What makes a nanobody bind a TusA-family sulfurtransferase better? A walk through one design run

The residue I'd look at first on this target is a cysteine, the only one in the chain. It sits in a loop, right before a proline, and in TusA proteins the conserved cysteine is the one that carries sulfur. Around it, the site is a mix of greasy and charged surface: one helix offers leucine, methionines and isoleucine with a lysine near its end, and a second helix offers a tryptophan flanked by acids and another lysine. A binder here has to cover nonpolar surface and answer charges at the same time.

The target is a sulfurtransferase TusA family protein from Pseudomonadota, and the binder is a nanobody. Everything below, structures and binding outcomes alike, is computed from modelled complexes; none of it has been measured.

Target sequence: MPEEKIVDARDTFCPGPLMELISFMKRAEIGDQLELLSTDEGSANDVPEWISKVGHELVSNEKIDDVWHIKVRKAK

Starting nanobody: EVQLVESGGGLVQAGESLRLSCAASGSIANADVAGWYRQPPGKQREGVAAILSSGTIRYAESVKGRFAISKANAKNTVYLQMNSLRPEDTAVYYCKVIIDEDDYWGQGTQVTVSS

Predicted starting complex, target first:
């Protein structure tokens, strides 16, 4: 079954949140969903760019209470 | 397997410049992230600069305006130009590269900045 996991990178700074997400994505199975939590404003651009380049799916990208919630799904 | 070897560290006086090199044993043209980290004496390793596959460059706030990262794909090398060095820049500097979701680290090069 596809899994959903939270990658909490709120206390890391550039480029830590993206690197944390990449690490978790390497271990994920196709169809798994990851939700990155980041307080770094750059994540809102960097994560979608990486997702598009690699060919995964961007599910949502929202800022909630000064925290970016970026949901992605492993597509390949 | 890609191996990374840092070089260019040394002892310099405050205000001087150094250029670090990170030579990769394989291609880094498709690297998803190429970056530099440092570990000051008695402190945890911290990020310094990174280049993303899009060409986007990120710097730690403490080094903005003084350090410049670049990547020479033809030479499989990542550079860190460090200008206006300060004693607080003293650290072991590490190169990190992510290729096809595999991450690689160098062994580090010492940079010491005296007043």
């Amino acid at each position: 079954m596809p899994e959903e996991k939270i990658v909490d990178a709120r206390d890391t700074f550039c480029p830590g949140p993206l690197m944390e997400l990449i690490s978790f994505m390497k271990r994920a199975e196709i169809g798994d969903q990851l939700e990155l939590l980041s307080t770094d404003e750059g994540s809102a651009n960097d994560v979608p760019e990486w997702i598009s380049k690699v060919g995964h799916e961007l599910v949502s990208n929202e800022k909630i209470d000064d925290v970016w919630h970026i949901k992605v799904r492993k597509a390949k | 397997e890609v191996q990374l070897v840092e070089s260019g560290g040394g002892l310099v006086q405050a205000g001087e410049s150094l250029r670090l090199s990170c030579a990769a044993s394989g291609s880094i043209a498709n690297a998803d992230v190429a970056g530099w980290y440092r570990q000051p004496p008695g402190k945890q390793r911290e990020g310094v600069a990174a280049i993303l596959s899009s060409g986007t460059i990120r710097y730690a706030e403490s080094v903005k305006g003084r350090f410049a990262i670049s990547k020479a794909n033809a030479k499989n090398t990542v550079y860190l130009q460090m200008n206006s060095l300060r004693p607080e820049d003293t650290a072991v500097y590490y190169c990190k590269v992510i290729i096809d979701e595999d991450d690689y680290w160098g062994q580090g090069t010492q940079v010491t900045v005296s007043s």

Numbering simply counts along each chain, so the nanobody numbers are not Kabat or IMGT numbers. On the target, the loop residues are C14 and P15, the first helix presents L18, M19, I22, M25 and K26, and the second presents D46, E49, W50, K53 and V54. For the starting nanobody, the model doesn't settle on a placement worth trusting, so its contacts can't be read at first. Each round below applies its substitutions to the working design, meaning the best one so far.

The first round is E101→L, in CDR3 of the binder. Record for this substitution: no change in predicted affinity. It swaps an acidic side chain for a nonpolar one of moderate size. Neither version gives a placement reliable enough to say what residue 101 touches, so the contacts can't explain the result. The working design stays as it is, with E101.

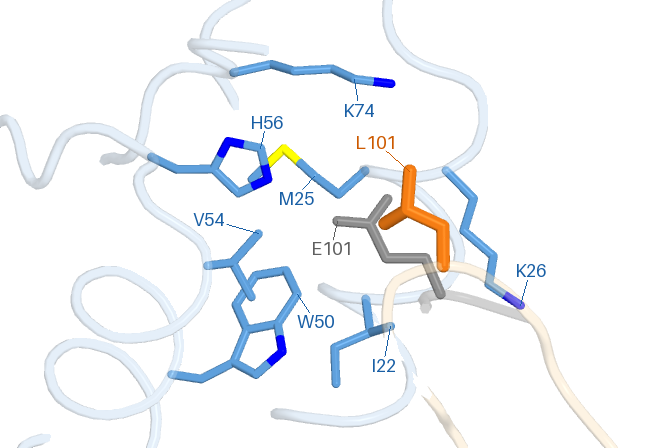
Close-up of E101→L with the old side chain in gray, the new one in orange and the target's residues, including I22, K26 and W50, in blue. Here and below, any dashes link polar atoms that lie close in one sampled model; the discussion ignores those that don't recur across predictions.

Next comes S53→I in CDR2. On the matter of this substitution, predicted binding improves, by a plain margin. Nothing reliable can be said about what S53 was doing before. Afterwards, the binder's I53 rests against the target's W50 and K53. A likely reason is size and polarity: isoleucine has far more nonpolar surface than serine to lay against a tryptophan. I53 is carried forward into the working design.

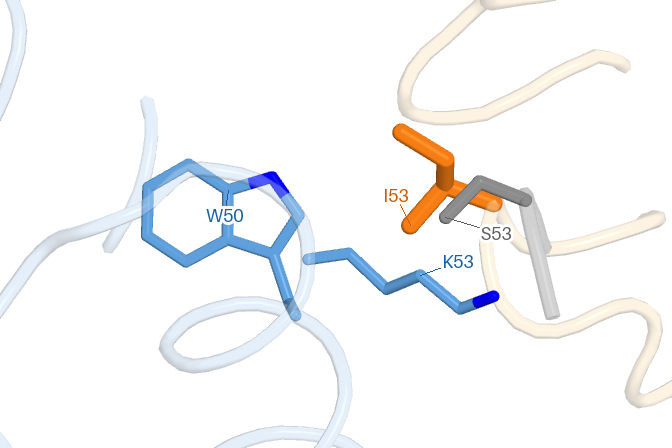
Close-up of S53→I beside the target's W50 and K53.

The following round is R58→K, also in CDR2. With this substitution, the modelled interaction is undisturbed: predicted binding comes out about the same. R58 sits against the target's C14 and forms a salt bridge with its D46, and K58 does both of those things too. The plausible reading is that a long, positively charged side chain is kept, so little changes for D46. A tie doesn't replace the working design, which keeps R58.

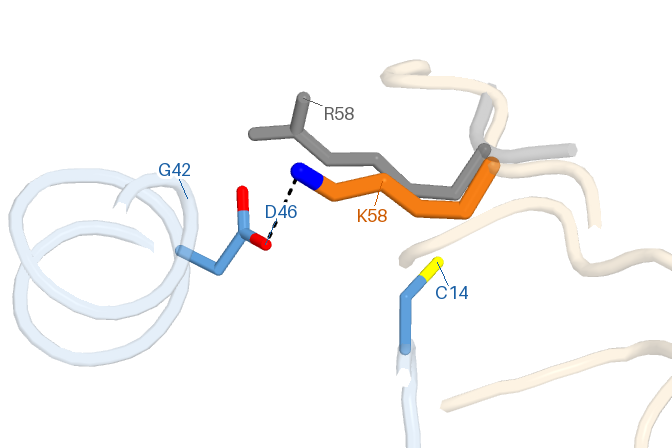
Close-up of R58→K with the target's C14, G42 and D46.

Now two substitutions together, D32→V in CDR1 and I98→T in CDR3. It would seem that the pair leaves predicted affinity for the target lower. In the working design, D32 hydrogen-bonds to the target's W50 and lies against it, while I98 covers M19 and I22 on the first helix. With both changed, the model loses its reliable placement, so there are no new contacts to compare. Valine's side chain can't hydrogen-bond, which may be part of the problem at W50, but the round can't divide the blame between the two positions. D32 and I98 both stay.

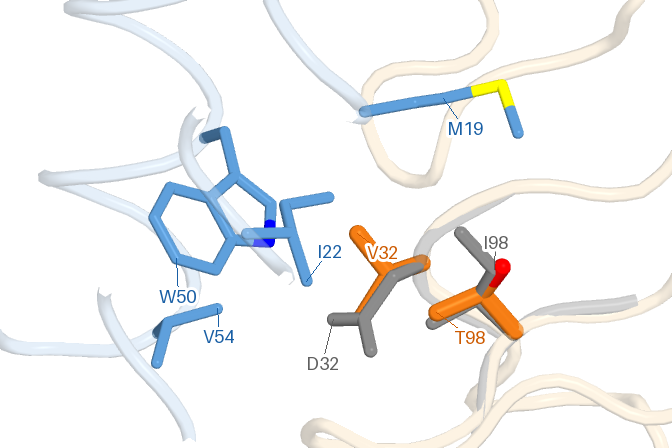
Close-up of D32→V and I98→T, laid onto the earlier design's pose, with the target's M19, I22, W50 and V54.

Another pair follows: G55→D in CDR2 and E101→M in CDR3. Together they make a better binder, by prediction. E101 touches I22 and W50 and hydrogen-bonds to H56 on the target; M101 gives up that hydrogen bond and lies against I22, M25 and K26 instead. Methionine is long and nonpolar, which probably suits I22 and M25 better than an acid does. Residue 55 has no steady contact with the target before or after, so its share is unknown. Elsewhere in CDR2, L52 now reaches P15 and T56 hydrogen-bonds to E49. Both substitutions are carried forward.

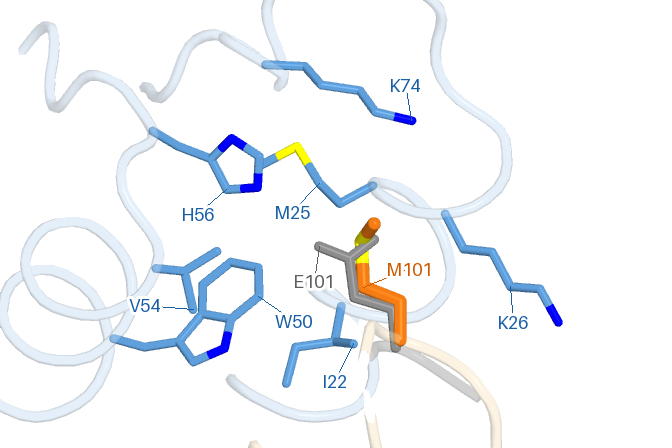
Close-up of E101→M with the target's I22, M25, K26, W50, V54, H56 and K74.

The next round changes three positions, D32→V, S54→Y and R58→Y. This variant should bind the target far less tightly than the working design, according to the prediction. Three polar contacts are at stake: D32 with W50, S54 with E49, and R58 with D46, the last being a salt bridge. The altered complex has no dependable placement, so none of them can be shown to survive. Neither valine nor tyrosine carries a charge to replace those removed at 32 and 58, a reasonable suspect, though the three changes can't be separated. The working design is unchanged.

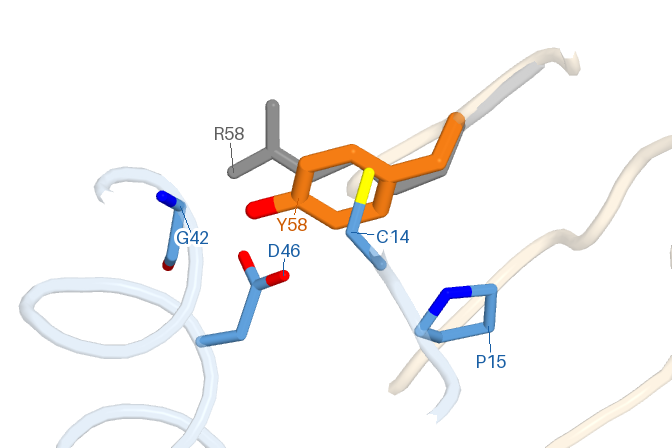
Close-up of R58→Y, laid onto the earlier design's pose, with the target's C14, P15, G42 and D46.

Three more go in together: V33→L in CDR1, and T56→V and R58→G in CDR2. Record for this trio: a large loss of predicted affinity. Before the change, V33 touches M19, T56 hydrogen-bonds to E49, and R58 covers C14 while pairing with D46. Afterwards the model can't place the binder with any certainty. Glycine has no side chain with which to reach C14 or D46, so R58→G is an obvious candidate, but no single substitution can be held responsible. All three are dropped.

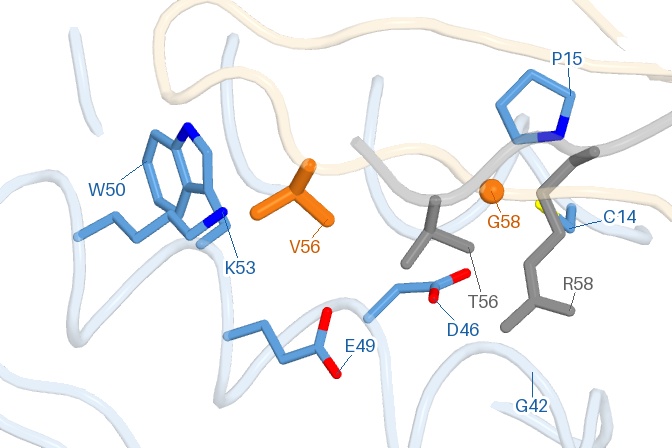
Close-up of T56→V and R58→G with the target's C14, P15, G42, D46, E49, W50 and K53.

Position 58 comes up again, this time alone: R58→H. On the matter of this substitution, predicted binding improves by a large margin. The salt bridge to D46 gives way to a hydrogen bond, and H58 now lies against C14, P15 and D46, where R58 touched only C14 apart from its charge pairing. One inference is that histidine's compact aromatic ring can cover the cysteine-proline loop while still offering D46 a polar partner. Because this is the only change, the gain belongs to it. H58 joins the working design.

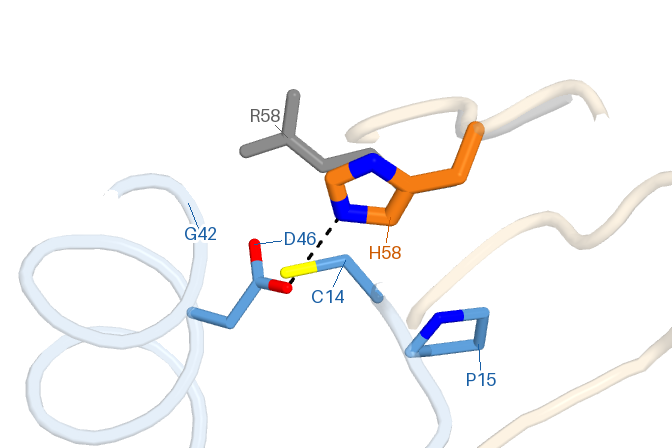
Close-up of R58→H with the target's C14, P15, G42 and D46.

The next three substitutions are V33→I in CDR1, A50→S in CDR2 and D103→P in CDR3. With them in place, the modelled interaction is reinforced, a plain improvement. V33 touches only M19; I33 spreads over L18, M19 and I22. That extra nonpolar reach is the most visible change and may well contribute. S50 keeps the contact A50 had with P15, and residue 103 has no steady contact in either version, so their shares are open. All three are carried forward.

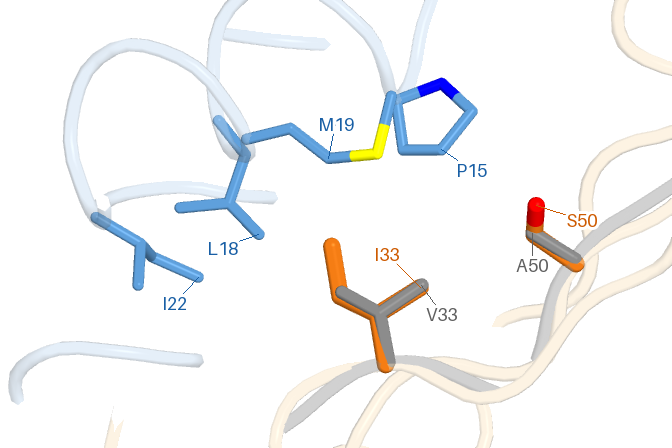
Close-up of V33→I and A50→S with the target's P15, L18, M19 and I22.

On top of that design come D32→E, I98→R and M101→Y. It would seem that this set leaves predicted affinity far lower. The contact list is surprisingly healthy: E32 keeps both the hydrogen bond and the contact with W50, and Y101 keeps everything M101 touched and adds a hydrogen bond to the target's H56. What shifts is that R98 sits against I22 instead of M19, and the framework residue Y37 loses its own contact with M19. Putting a charge where isoleucine met methionine could be costly, but these contacts don't fully explain so large a drop. The working design stands.

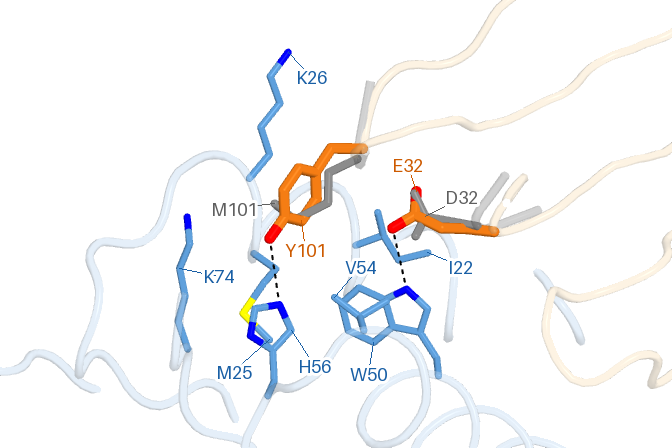
Close-up of D32→E and M101→Y with the target's I22, M25, K26, W50, V54, H56 and K74.

A single change follows, I53→D in CDR2. This is a far worse binder, by prediction. I53 lies against the target's W50 and K53; with D53 there is no placement to rely on. Aspartate could in principle attract the target's lysine, but it is small and charged and has little to offer the tryptophan's broad nonpolar face, which is the likelier explanation. The working design keeps I53.

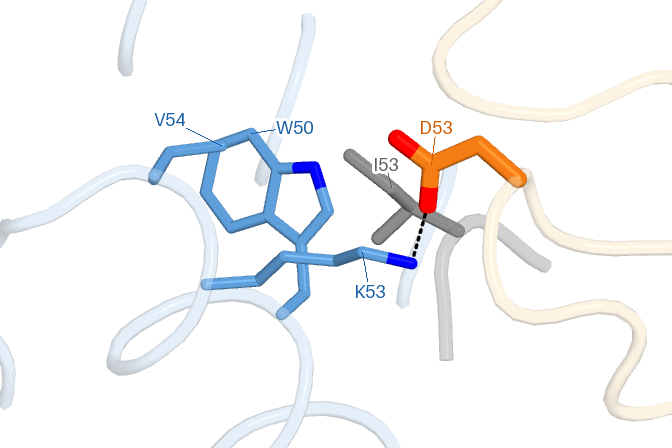
Close-up of I53→D with the target's W50, K53 and V54.

Two CDR3 positions change next, I98→K and D100→T. This variant should bind the target much less tightly than the working design, the model suggests. I98 covers M19, while D100 has only a marginal contact with K26. Neither new residue can be placed with confidence. Lysine brings a positive charge to a spot facing methionine, a poor match on polarity, though D100→T is along for the ride and can't be excluded. Both are left behind.

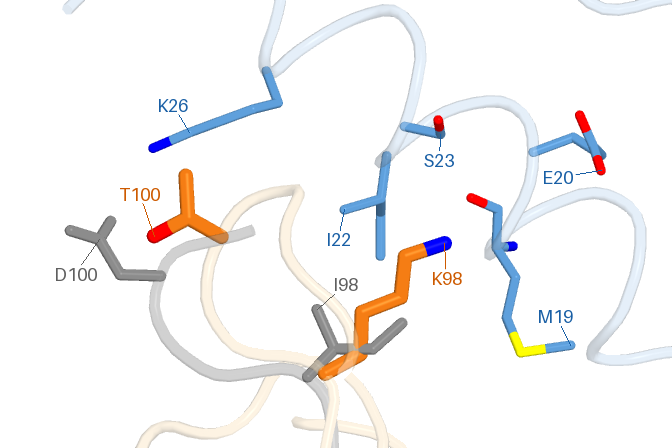
Close-up of I98→K and D100→T, laid onto the earlier design's pose, with the target's M19, E20, I22, S23 and K26.

The next round combines I33→L in CDR1, S54→K in CDR2 and M101→I in CDR3. Record for this combination: a large loss of predicted affinity. I33 spans L18, M19 and I22; S54 hydrogen-bonds to E49 and sits against it; M101 covers I22, M25, K26 and W50. None of that can be confirmed afterwards, as the placement becomes unreliable. Leucine and isoleucine are still nonpolar, and lysine ought to be attracted to E49, so simple chemistry doesn't say which change does the damage. The working design stays put.

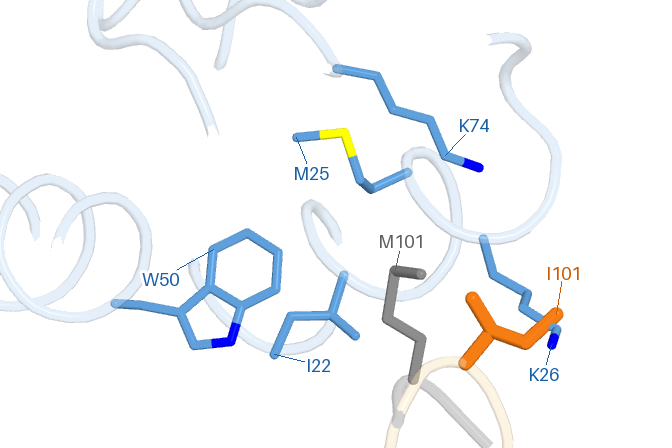
Close-up of M101→I, laid onto the earlier design's pose, with the target's I22, M25, K26, W50 and K74.

Then D32→N, I98→S and D100→S. On the matter of these three, predicted binding suffers badly. D32 is the partner of W50, I98 covers M19, and D100 is only marginally in touch with K26. The new complex can't be placed reliably. Serine is small and polar, so it probably covers M19 less well than isoleucine, but asparagine's loss of charge at 32 is tested in the same breath. None of the three is kept.

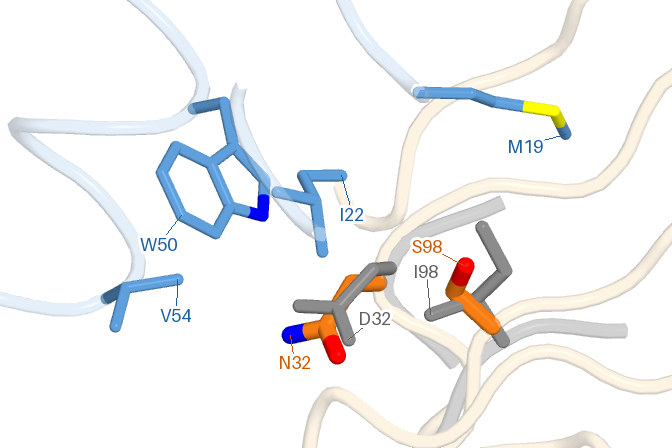
Close-up of D32→N and I98→S with the target's M19, I22, W50 and V54.

CDR1 takes two of the next three, D32→S and I33→R, with D100→T in CDR3. With these changes, the modelled interaction is severely undermined. I33 sits on the nonpolar patch of L18, M19 and I22, and D32 is still the residue bonded to W50. Once again no trustworthy placement comes back. Arginine's charge is a poor match for three nonpolar neighbours, a fair inference that still doesn't isolate it from its companions. The working design is unaltered.

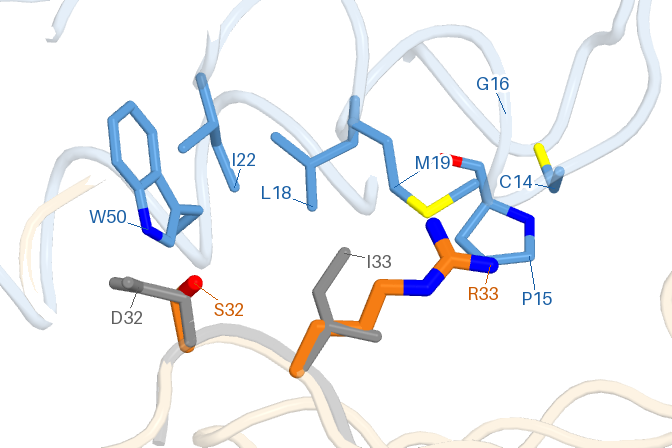
Close-up of D32→S and I33→R, laid onto the earlier design's pose, with target residues including L18, M19, I22 and W50.

Next up are D32→Y, I98→L and M101→A. It would seem that this trio leaves predicted affinity far lower. M101 is the long side chain that reaches I22, M25, K26 and W50, and alanine is too short to cover the same ground, which may account for some of the loss. D32's hydrogen bond to W50 and I98's contact with M19 can't be confirmed either, since the binder no longer has a dependable position. The three effects remain tangled, and D32, I98 and M101 are retained.

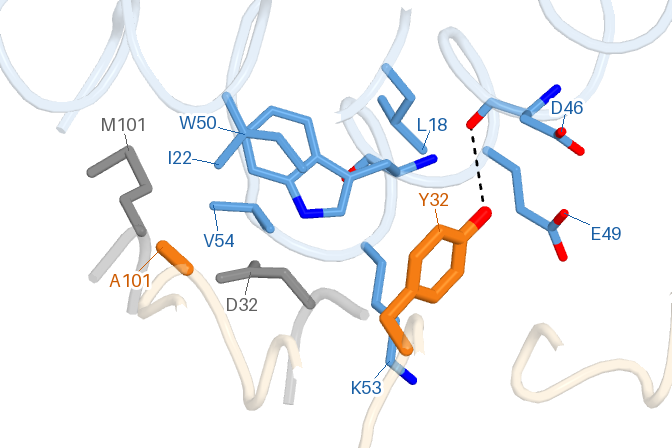
Close-up of D32→Y and M101→A with target residues including I22, D46, E49 and W50.

Two CDR2 serines change in the following round, S50→R and S54→N. The result is a far worse binder, by prediction. S50 is a small residue against the target's P15, and S54 hydrogen-bonds to E49 and lies against it. The variant has no reliable placement. Arginine is much bulkier than serine, so crowding near P15 is a sensible guess, but S54→N may matter as well. Both serines stay.

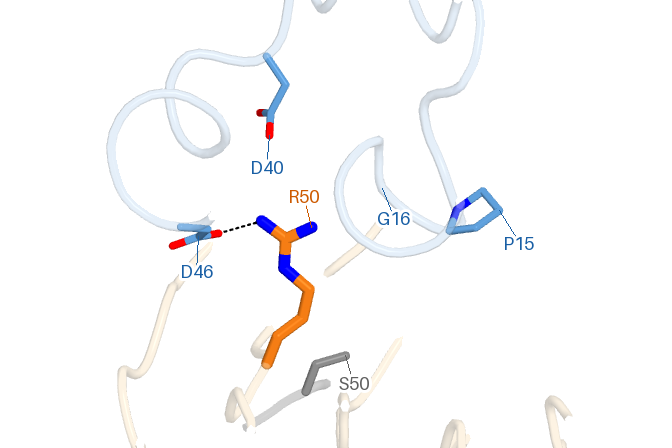
Close-up of S50→R with the target's P15, G16, D40 and D46.

Position 58 returns alone with H58→V. This variant should bind the target much less tightly than the working design, on the model's account. V58 still touches C14, but the contacts with P15 and D46 disappear, and so does the hydrogen bond to D46. The backbone of the binder's I53 picks up a hydrogen bond to the target's K53, which evidently doesn't compensate. Valine's side chain is nonpolar and can't hydrogen-bond to an acid, the likely weakness here. H58 stays.

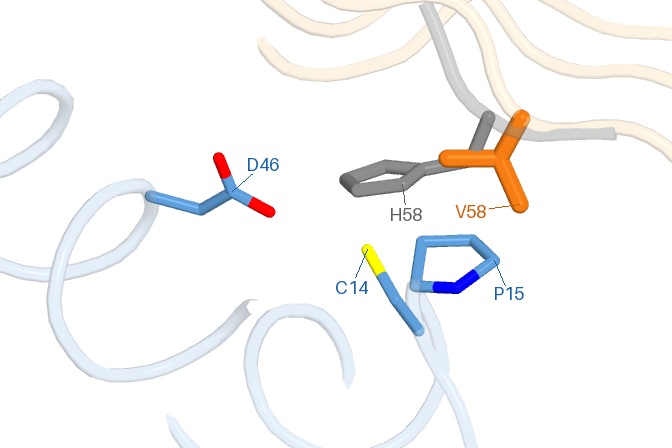
Close-up of H58→V with the target's C14, P15 and D46.

The last round is D102→G in CDR3. Record for this substitution: a plain loss of predicted affinity. D102 forms a salt bridge with the target's K26. G102 can only offer a backbone hydrogen bond to that lysine, and D100's backbone adds another. Meanwhile, Y37 loses M19, I53 loses W50 and M101 loses I22. Removing the negative charge that answers K26 is the simplest explanation. D102 is kept.

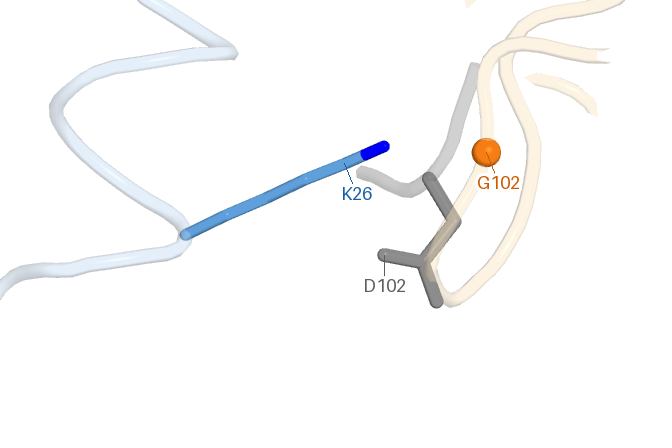
Close-up of D102→G with the target's K26.

So the best design overall is the one formed when V33→I, A50→S and D103→P joined S53→I, G55→D, E101→M and R58→H. It is predicted to bind far better than the starting nanobody, and the model now places it with confidence.

Final nanobody: EVQLVESGGGLVQAGESLRLSCAASGSIANADIAGWYRQPPGKQREGVASILISDTIHYAESVKGRFAISKANAKNTVYLQMNSLRPEDTAVYYCKVIIDMDPYWGQGTQVTVSS

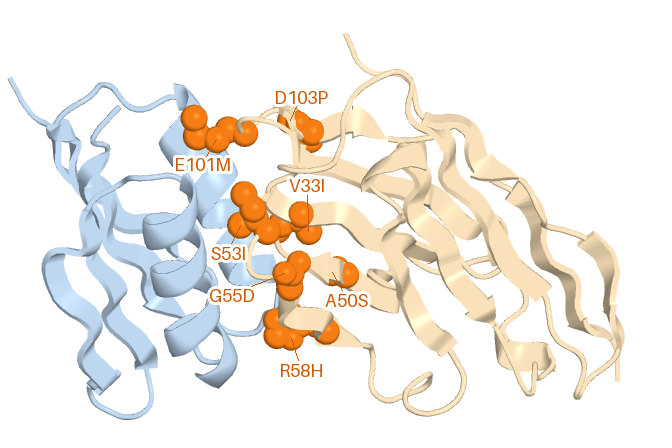
The whole final complex, with the target in pale blue, the binder in pale orange and the side chains that differ from the start as orange spheres.

What does this target want from a binder? The firmest lessons come from positions changed alone. At 58, facing C14, P15 and D46, the predictions favor histidine: arginine and lysine are roughly equal to each other, histidine is much better than arginine, and valine is much worse than histidine. At 53, facing W50 and K53, they favor a nonpolar side chain with some bulk; isoleucine beats both serine and aspartate. At 102, an acid to pair with K26 is favored over glycine.

The rest is softer, because the substitutions came in groups. Isoleucine at 33 looks well suited to L18, M19 and I22, and every design with leucine or arginine there does worse. Isoleucine at 98, against M19, is never improved on: threonine, arginine, lysine, serine and leucine all appear in losing combinations. Methionine at 101 fits the stretch from I22 to K26 and W50, while tyrosine, isoleucine and alanine appear only in losing company. Aspartate at 32 is the safe choice opposite W50, although glutamate keeps the same contacts in a design that still fails. In CDR2, a small residue at 50 beside P15, and S54 and T56 near E49, are worth leaving alone until someone tests them singly.

What to avoid, on these predictions, is putting charge where the binder meets the nonpolar patch, trimming away the side chains that answer D46 and K26, and changing several contact residues at once if the goal is to learn which one matters.